# Editing an antibody Fv against a STAS/SEC14 domain-containing protein

The target was a STAS/SEC14 domain-containing protein from Pseudomonadales, possibly a single domain of it: MIAQEGYIRVTATTDINRTIAAQMADETTRRLKAENLEAALIDVRSRRNVEFASQNYHFANADVPALSLRKTDRIAVLADPDDDSHDFIEIVMRNTGYNLRIFRDEEEALAWLKI

The starting binder was an antibody Fv with heavy and light chains: VH: QVQLQQSGAELVRAGSSVKMSCKASGYTLSSLKMNWVKQRPGQGLEWIGYIVMLHGYTSYNEKFKGKTTLTVDRSSSTAYMQLRSLTSEDAAVYFCARDPKRTRKDSGPAKGSWGQGTTLTVSS VL: DIQMTQTTSSLSASLGDRVTISCRASQDVQLDLNWYQQKPDGTVKLLIYYAFRLQSGVPSRFSGSGSGTDYSLTISNLEHEDIATYFCQQKHGPPWTFGGGTKLEIK

Predicted starting complex, target first:
């Protein structure tokens, strides 16, 4: 048993557009509530964000606010070191008030989730 | 290494507008934020806002929202800040500053850097 | 707005000293804390980001520490070139506010 985790892990299995992002956000929100947790690791390694900036903006400003995701929950997005395709999601999510950060090192992401 | 070169000092009449520039050279700045910061003598630093160079997406400190407009010319990797309706309160040094990316191996183009500053003097 | 307080506005030290500059946030900023150096000629550079990560090209005698609301910048083995004003800035929640600065001088 990994009792010290205290976070959920959601792994992307496809490249990410607005529809997939919304599905992942909904899953993350539901599991945080069901497991009474406040931290999530969203693993998008080997996957790219393939969506237009305007659609990523609408995801952050319309889709996510329609969920019960708390703005204080820690959401770590784990991306490949040379993959900048997810960066705009971080920008618009943080500007909307969500505590989401991109990491390119799993150990660093997990450390942030536990503070 | 990434260098930020700001336009030269400005002397501008109260009530008019000024537009200053910040040219980024070096690696591509596609997803990076370009911040603007104000420093009046003896008053520390105030964050004005940022623009995402690739997308033109802006976020402003509410204090500056009616005063400033941030734009970008992607073809020349140049960010612009326009100040309108100038008063003596606007006389300051203005910096552009690029955020670093948080990675354990991030050093080159994602290195945080500051421009040299543009001094604005406002005449009556 | 998140307020950043650097209680010490001016600090005097001797060459070779170890100095510590403090920064306190009005709320938990979760390590989203940068330190900047402004030289007397007005130039500014980033020293530390994410509370403890040293920016490339910055000497290892600079270090950052802290968590929650309380953060520190430490300069070991003070050198003449370290004479500057040091600012903290939180990047946790906009507006991304700065501390008031701490001016470091040589005795």
């Amino acid at each position: 048993m990994i009792a010290q985790e205290g976070y959920i892990r959601v792994t992307a299995t496809t490249d990410i557009n607005r529809t997939i992002a919304a599905q992942m956000a909904d899953e993350t929100t539901r599991r945080l509530k069901a497991e009474n947790l406040e931290a999530a690791l969203i693993d998008v390694r080997s996957r790219r964000n393939v969506e237009f900036a305007s659609q990523n903006y609408h995801f952050a400003n319309a889709d996510v606010p329609a969920l019960s995701l708390r703005k204080t929950d820690r959401i770590a997005v784990l991306a490949d070191p040379d993959d900048d395709s997810h960066d705009f999601i971080e920008i618009v999510m943080r500007n909307t008030g969500y505590n989401l950060r991109i990491f390119r090192d799993e150990e660093e992401a997990l450390a942030w989730l536990k503070i | 290494q990434v260098q930020l070169q700001q336009s030269g000092a400005e002397l501008v009449r109260a009530g008019s507008s000024v537009k200053m520039s910040c040219k980024a050279s070096g690696y591509t700045l596609s997803s990076l934020k370009m911040n603007w910061v104000k420093q009046r003598p003896g008053q520390g630093l105030e964050w004005i806002g940022y623009i995402v160079m690739l997308h033109g997406y802006t976020s402003y400190n509410e204090k500056f929202k009616g005063k400033t407009t941030l734009t970008v010319d992607r073809s020349s990797s140049t960010a612009y800040m326009q100040l309108r309706s100038l008063t003596s309160e606007d006389a300051a040094v203005y910096f552009c500053a690029r955020d670093p990316k948080r990675t354990r191996k991030d050093s080159g183009p994602a290195k945080g850097s500051w421009g040299q500053g543009t001094t604005l003097t406002v005449s009556s | 707005d998140i307020q950043m307080t650097q209680t010490t506005s001016s600090l005097s030290a001797s060459l070779g000293d170890r100095v510590t500059i403090s920064c306190r946030a009005s709320q938990d900023v979760q390590l989203d804390l940068n330190w900047y150096q402004q030289k007397p000629d007005g130039t500014v550079k980033l020293l530390i980001y994410y509370a403890f990560r040293l920016q490339s090209g910055v000497p290892s005698r600079f270090s950052g520490s802290g968590s929650g609301t309380d953060y520190s910048l430490t300069i070991s083995n003070l050198e003449h070139e370290d004479i500057a004003t040091y600012f903290c800035q939180q990047k946790h929640g906009p507006p991304w506010t700065f501390g008031g600065g701490t001016k470091l001088e040589i005795k």

Residues are numbered sequentially along each chain, without an antibody numbering scheme. All structures and binding effects were predicted by computer, not measured.

The site had a hydrophobic helical patch, formed by target Phe88, Ile91 and Val92, which faced heavy CDR-H2. Nearby charged residues, including target Asp87, Arg94, Arg101, Arg104 and Glu108, met CDR-H3 and the light chain. Each design was built on and compared with the baseline, the best sequence up to that point.

## Design 1: heavy Tyr50Arg, light Tyr50Ile

Against the baseline, heavy Tyr50Arg with light Tyr50Ile was predicted to make a much poorer binder. Heavy Tyr50, in CDR-H2, had rested against target Ile91, and light Tyr50, in CDR-L2, against target Trp112. The variant could not be placed reliably, so its contacts were unknown. Exchanging aromatic rings for a charge and a smaller branched group plausibly spoiled the fit. The starting design remained the baseline.

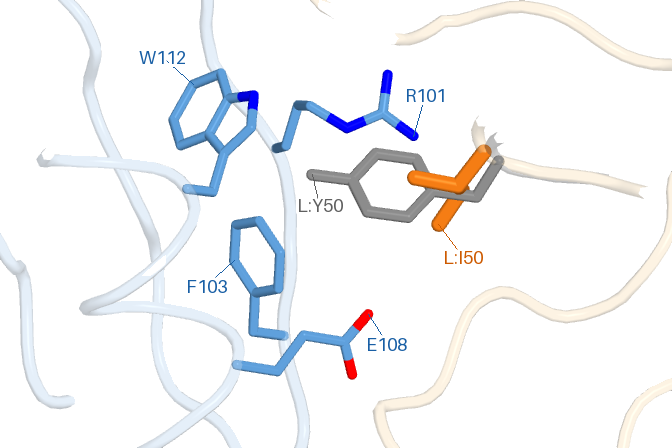
Light Tyr50Ile laid onto the baseline pose near target Arg101, Phe103, Glu108 and Trp112, with the old side chain gray, the new one orange and target residues blue. Dashes in these pictures mark polar contacts in a single prediction; the description keeps to bonds found in a majority of the models.

## Design 2: light His92Phe, light Pro94Val

For light His92Phe with Pro94Val, both in CDR-L3, the predicted binding outlook was positive. Phe92 kept the hydrogen bond that His92 had made to target Arg94, understandably, since it came from the backbone. Val94 grazed target Asn95, whereas the proline had lacked a stable partner. Meanwhile, light Leu31 lost its contact with target Ile115, and light Lys91 its backbone bond to target Arg94. These contacts did not explain the gain. Both edits entered the baseline.

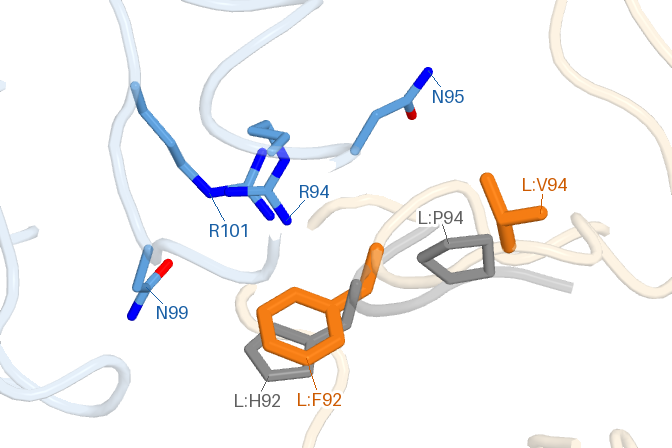
Light His92Phe and Pro94Val beside target Arg94, Asn95, Asn99 and Arg101.

## Design 3: heavy His55Ile, heavy Arg104His, light Asp32Glu

Under heavy His55Ile, heavy Arg104His and light Asp32Glu, predicted affinity fell sharply. Heavy His55 had lain against target Ala53 and Phe88. Heavy Arg104, in CDR-H3, had formed a salt bridge with target Asp105, and light Asp32, in CDR-L1, another with target Arg101. No trustworthy complex emerged. Isoleucine lacks a flat ring, histidine is mostly uncharged, and glutamate holds its charge farther out, so any of these could have been responsible. None was kept.

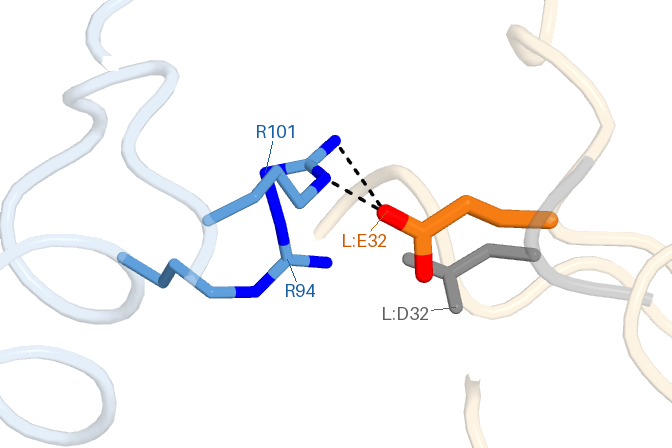
Light Asp32Glu beside target Arg94 and Arg101.

## Design 4: heavy Tyr50Asn, heavy Tyr57Trp, light Tyr50His

Heavy Tyr50Asn, heavy Tyr57Trp and light Tyr50His were predicted to leave a far weaker binder, with no dependable pose. Heavy Tyr57, in CDR-H2, had nestled among target Tyr57, Phe88, Ile91, Val92 and Asn95, and hydrogen-bonded to that asparagine. Tryptophan is bulkier and lacks the hydroxyl, while asparagine at heavy position 50 offered target Ile91 little nonpolar surface. Light Tyr50 had only brushed target Trp112 in this baseline, which made the heavy edits the likelier suspects. All were dropped.

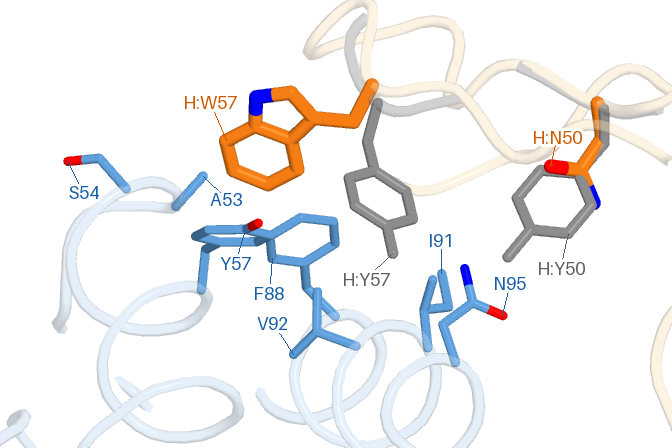
Heavy Tyr57Trp and Tyr50Asn laid onto the baseline pose near target Tyr57, Phe88, Ile91, Val92 and Asn95.

## Design 5: heavy Ser31Lys, heavy Arg104Ser, heavy Ser107Val

With heavy Ser31Lys, Arg104Ser and Ser107Val, the computed outlook was strongly negative. Ser31, in CDR-H1, had hydrogen-bonded to target Asp87, and Ser107, in CDR-H3, had just reached target Pro81. The variant's position was too uncertain to read. Lysine complements aspartate in charge but may have been too long here, and serine at heavy position 104 could not preserve the salt bridge to target Asp105. The baseline stood.

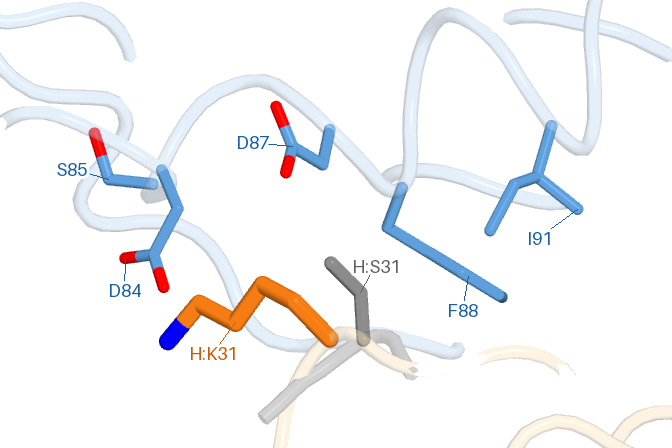
Heavy Ser31Lys near target Asp84, Asp87, Phe88 and Ile91.

## Design 6: heavy His55Val, heavy Tyr57Asn

Under heavy His55Val and Tyr57Asn, modelled affinity dropped steeply, and no convincing complex formed. Both original rings had covered target Phe88, with heavy Tyr57 extending over target Ile91 and Val92. The smaller replacements probably left much of this hydrophobic surface uncovered. The pair was discarded.

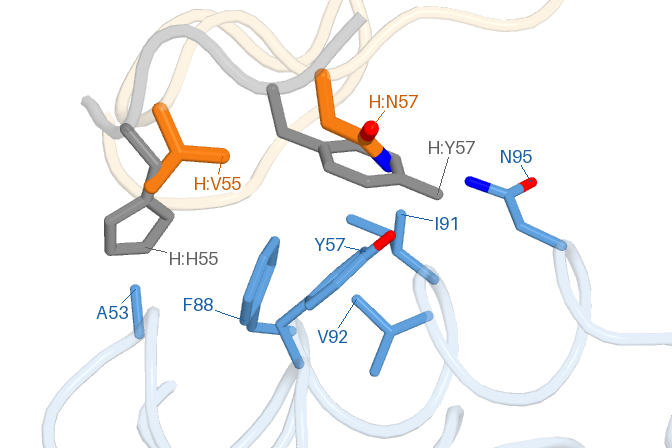
Heavy His55Val and Tyr57Asn near target Ala53, Tyr57, Phe88, Ile91 and Asn95.

## Design 7: heavy Tyr57His, heavy Ser107Ala

Heavy Tyr57His with Ser107Ala was expected to bind far less well than the baseline, and it too lacked a reliable pose. Ser107 had made only a glancing contact with target Pro81, so suspicion fell mainly on position 57. Tryptophan, asparagine and histidine there had all accompanied large losses, suggesting that tyrosine's particular size and reach toward target Asn95 mattered. Neither edit was retained.

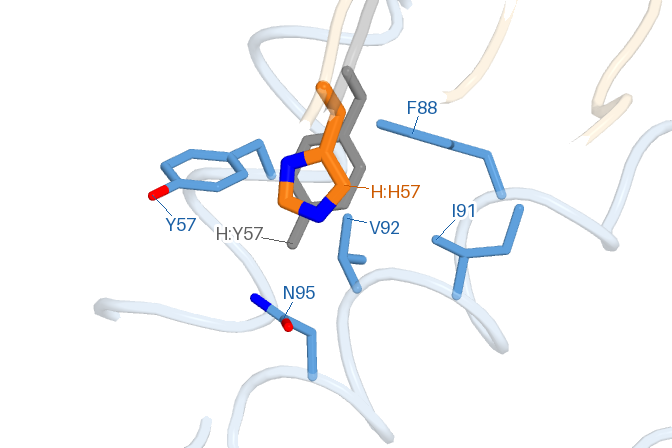
Heavy Tyr57His among target Tyr57, Phe88, Ile91, Val92 and Asn95.

## Design 8: heavy Ser59Arg, heavy Thr103Glu

The predicted outlook for heavy Ser59Arg with Thr103Glu was negative. Ser59, in CDR-H2, had only skimmed target Asn95, whereas arginine lay against it and hydrogen-bonded to both its side chain and its backbone. Light Tyr50 also gained contact with target Arg101. In CDR-H3, however, Glu103 found no lasting partner, losing threonine's faint contacts with target Arg104 and Glu108. Immobilizing a long arginine or leaving an acid unpaired might have outweighed the new bonds. The baseline was unchanged.

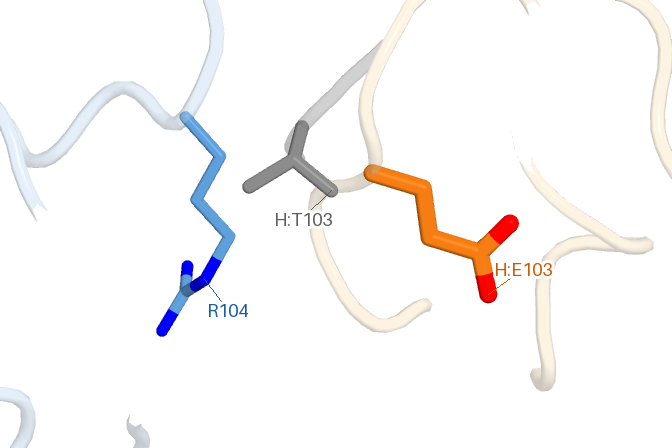
Heavy Thr103Glu near target Arg104.

## Design 9: heavy Ser31Ala, heavy Tyr50Ser

Under heavy Ser31Ala and Tyr50Ser, predicted affinity went down greatly, and the binder could not be positioned with confidence. Alanine removed the hydroxyl available to target Asp87, and serine removed the ring that had met target Ile91. Every replacement of heavy Tyr50 had now accompanied a large loss, consistent with a need for its ring, although none was tested alone. Both edits were set aside.

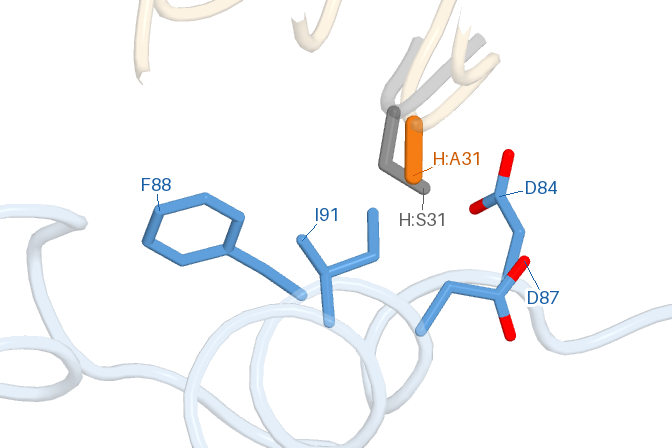
Heavy Ser31Ala near target Asp84, Asp87, Phe88 and Ile91.

## Design 10: heavy Thr103Asp, heavy Ser107Gly

Heavy Thr103Asp with Ser107Gly was predicted to give a better binder. Asp103 turned threonine's marginal contact with target Arg104 into close packing and a salt bridge. Glutamate had formed no such pair, so the shorter acid seemed to put its charge in the right place. Gly107 gave up the slight contact with target Pro81, but heavy Arg104 gained a hydrogen bond to that proline's backbone, while coming near the like charge of target Arg104. Glycine may have let the loop rearrange. Both edits were carried forward.

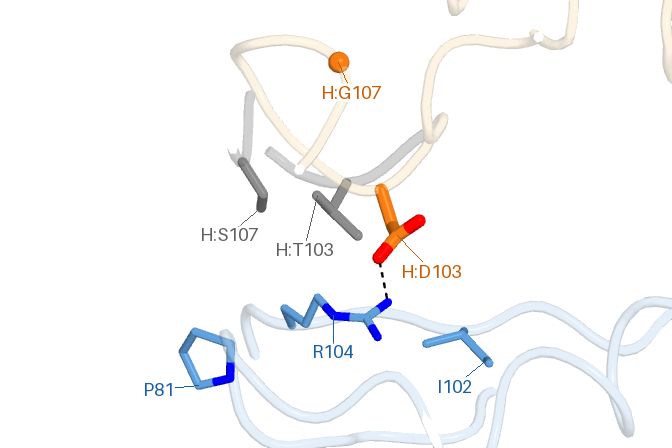
Heavy Thr103Asp and Ser107Gly with target Pro81, Ile102 and Arg104.

## Design 11: heavy Gly56Glu, light Phe52Ser

For heavy Gly56Glu with light Phe52Ser, the computed outlook was positive. Neither position, in CDR-H2 and CDR-L2 respectively, made a persistent target contact before or after. Nearby, light Tyr50 gained a hydrogen bond to target Arg101. An indirect adjustment of the loops was plausible, but the cause remained unclear. The pair joined the baseline.

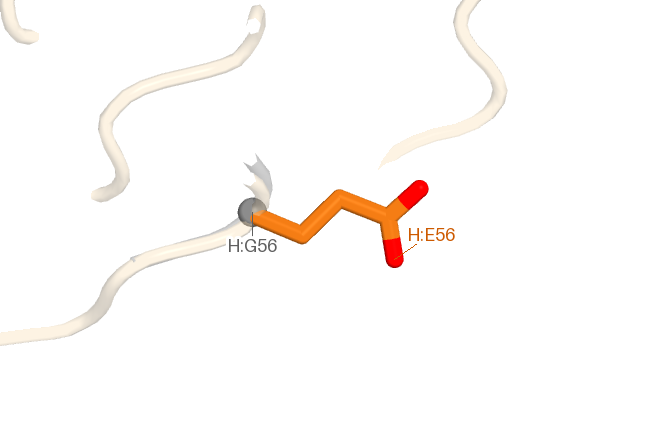
Heavy Gly56Glu, with no target residue close enough to be drawn.

## Design 12: heavy Lys33Pro, heavy Lys105Arg, light Leu31Arg

Under heavy Lys33Pro, heavy Lys105Arg and light Leu31Arg, predicted affinity went up. Pro33, in CDR-H1, preserved lysine's contact with target Ile91 without bringing a charge to that hydrophobic residue. Arg105, in CDR-H3, formed a salt bridge with target Glu108, which lysine had scarcely reached. Light position 31 stayed clear of the target. Heavy Lys101 also gained contact with target Asp87 and a salt bridge to target Glu90. Better charge pairing was a reasonable explanation, though no single edit could be credited. All were kept.

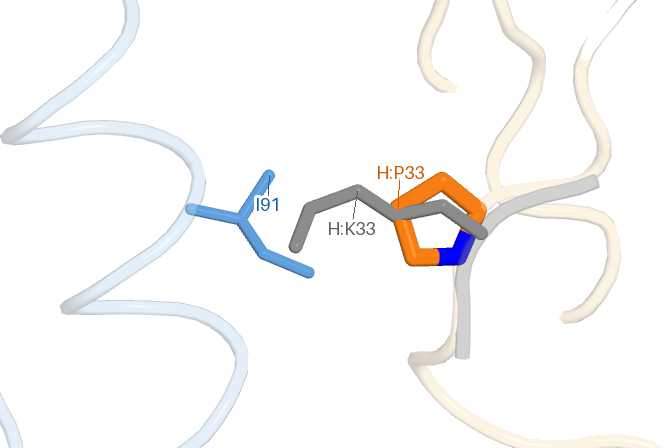
Heavy Lys33Pro against target Ile91.

## Design 13: heavy Asp106Gly, light Lys91Arg

Heavy Asp106Gly with light Lys91Arg was predicted to leave a much poorer binder. Little changed at the edited sites: heavy position 106, in CDR-H3, remained without a stable target contact, and light Arg91 grazed target Arg94 as lysine had. Yet heavy Lys101 lost its contacts with target Asp87 and Glu90, and heavy Arg102 its packing against target Arg101. This pointed to a disturbance of CDR-H3, and the edits were dropped.

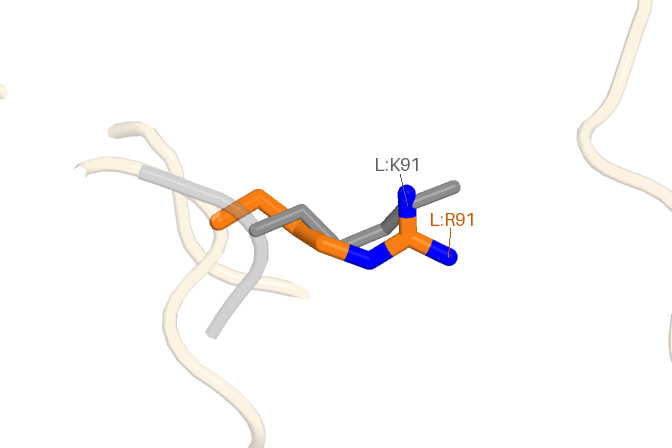
Light Lys91Arg, with no target residue close enough to be drawn.

## Design 14: heavy Asp106Gly, light Gln30Tyr

With heavy Asp106Gly and light Gln30Tyr, the predicted outlook was strongly negative. Light Gln30, in CDR-L1, had hydrogen-bonded to target Asn99 and Trp112 and, through its backbone, to target Arg101. Tyrosine instead lay against target Arg74, Asn99 and Trp112, with a backbone bond to the tryptophan. Heavy Arg105, light Tyr50 and light Lys91 gained contacts, but heavy Lys101 again lost target Asp87 and Glu90, and heavy Arg102 lost its bond to the backbone of target Ile102.

The losses shared with Design 13 suggested that heavy Asp106 helped shape its strongly basic loop, though Asp106Gly was never tested alone. Neither edit was kept.

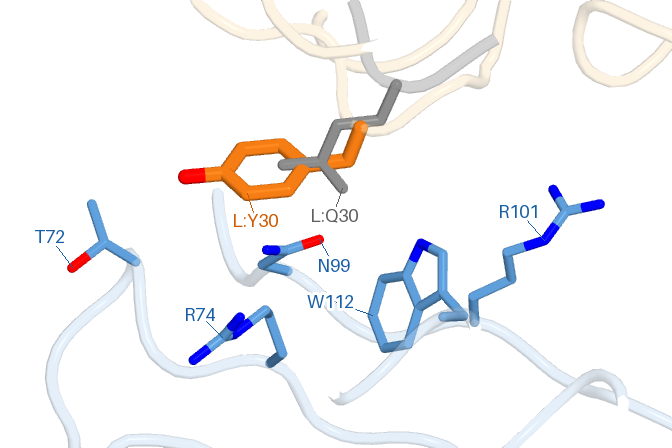
Light Gln30Tyr near target Arg74, Asn99, Arg101 and Trp112.

## The best design and what the target favored

Design 12 was the best overall, with a confidently modelled interface and far better predicted binding than the start. It carried heavy Lys33Pro, Gly56Glu, Thr103Asp, Lys105Arg and Ser107Gly, with light Leu31Arg, Phe52Ser, His92Phe and Pro94Val.

Its sequence was: VH: QVQLQQSGAELVRAGSSVKMSCKASGYTLSSLPMNWVKQRPGQGLEWIGYIVMLHEYTSYNEKFKGKTTLTVDRSSSTAYMQLRSLTSEDAAVYFCARDPKRDRRDGGPAKGSWGQGTTLTVSS VL: DIQMTQTTSSLSASLGDRVTISCRASQDVQRDLNWYQQKPDGTVKLLIYYASRLQSGVPSRFSGSGSGTDYSLTISNLEHEDIATYFCQQKFGVPWTFGGGTKLEIK

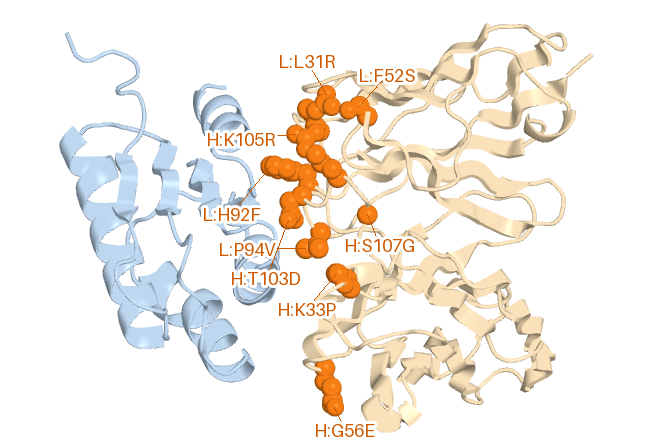
The whole final complex, with the target pale blue, the binder pale orange and side chains that differ from the start as orange spheres.

Because edits always came in groups, preferences at single positions remained inferences. Over target Phe88, Ile91 and Val92, the predictions favored keeping the rings of heavy Tyr50, His55 and Tyr57, with Tyr57 also bonding to target Asn95 and an uncharged Pro33 beside target Ile91.

Around that patch, they favored charges of suitable reach. Heavy Lys101 and Arg102 paired with target Glu90, the short heavy Asp103 with target Arg104, and heavy Arg105 and light Arg53 with target Glu108. Light Asp32 bridged target Arg94 and Arg101. Hydrogen bonds from light Gln30 and Tyr50, and from the backbone of light Phe92, rounded out the interface.

The predictions argued against replacing the CDR-H2 rings or light Tyr50, swapping out heavy Ser31 or Arg104, using the longer glutamate at heavy position 103 or light position 32, and putting glycine in place of heavy Asp106, even though that aspartate made no lasting contact with the target.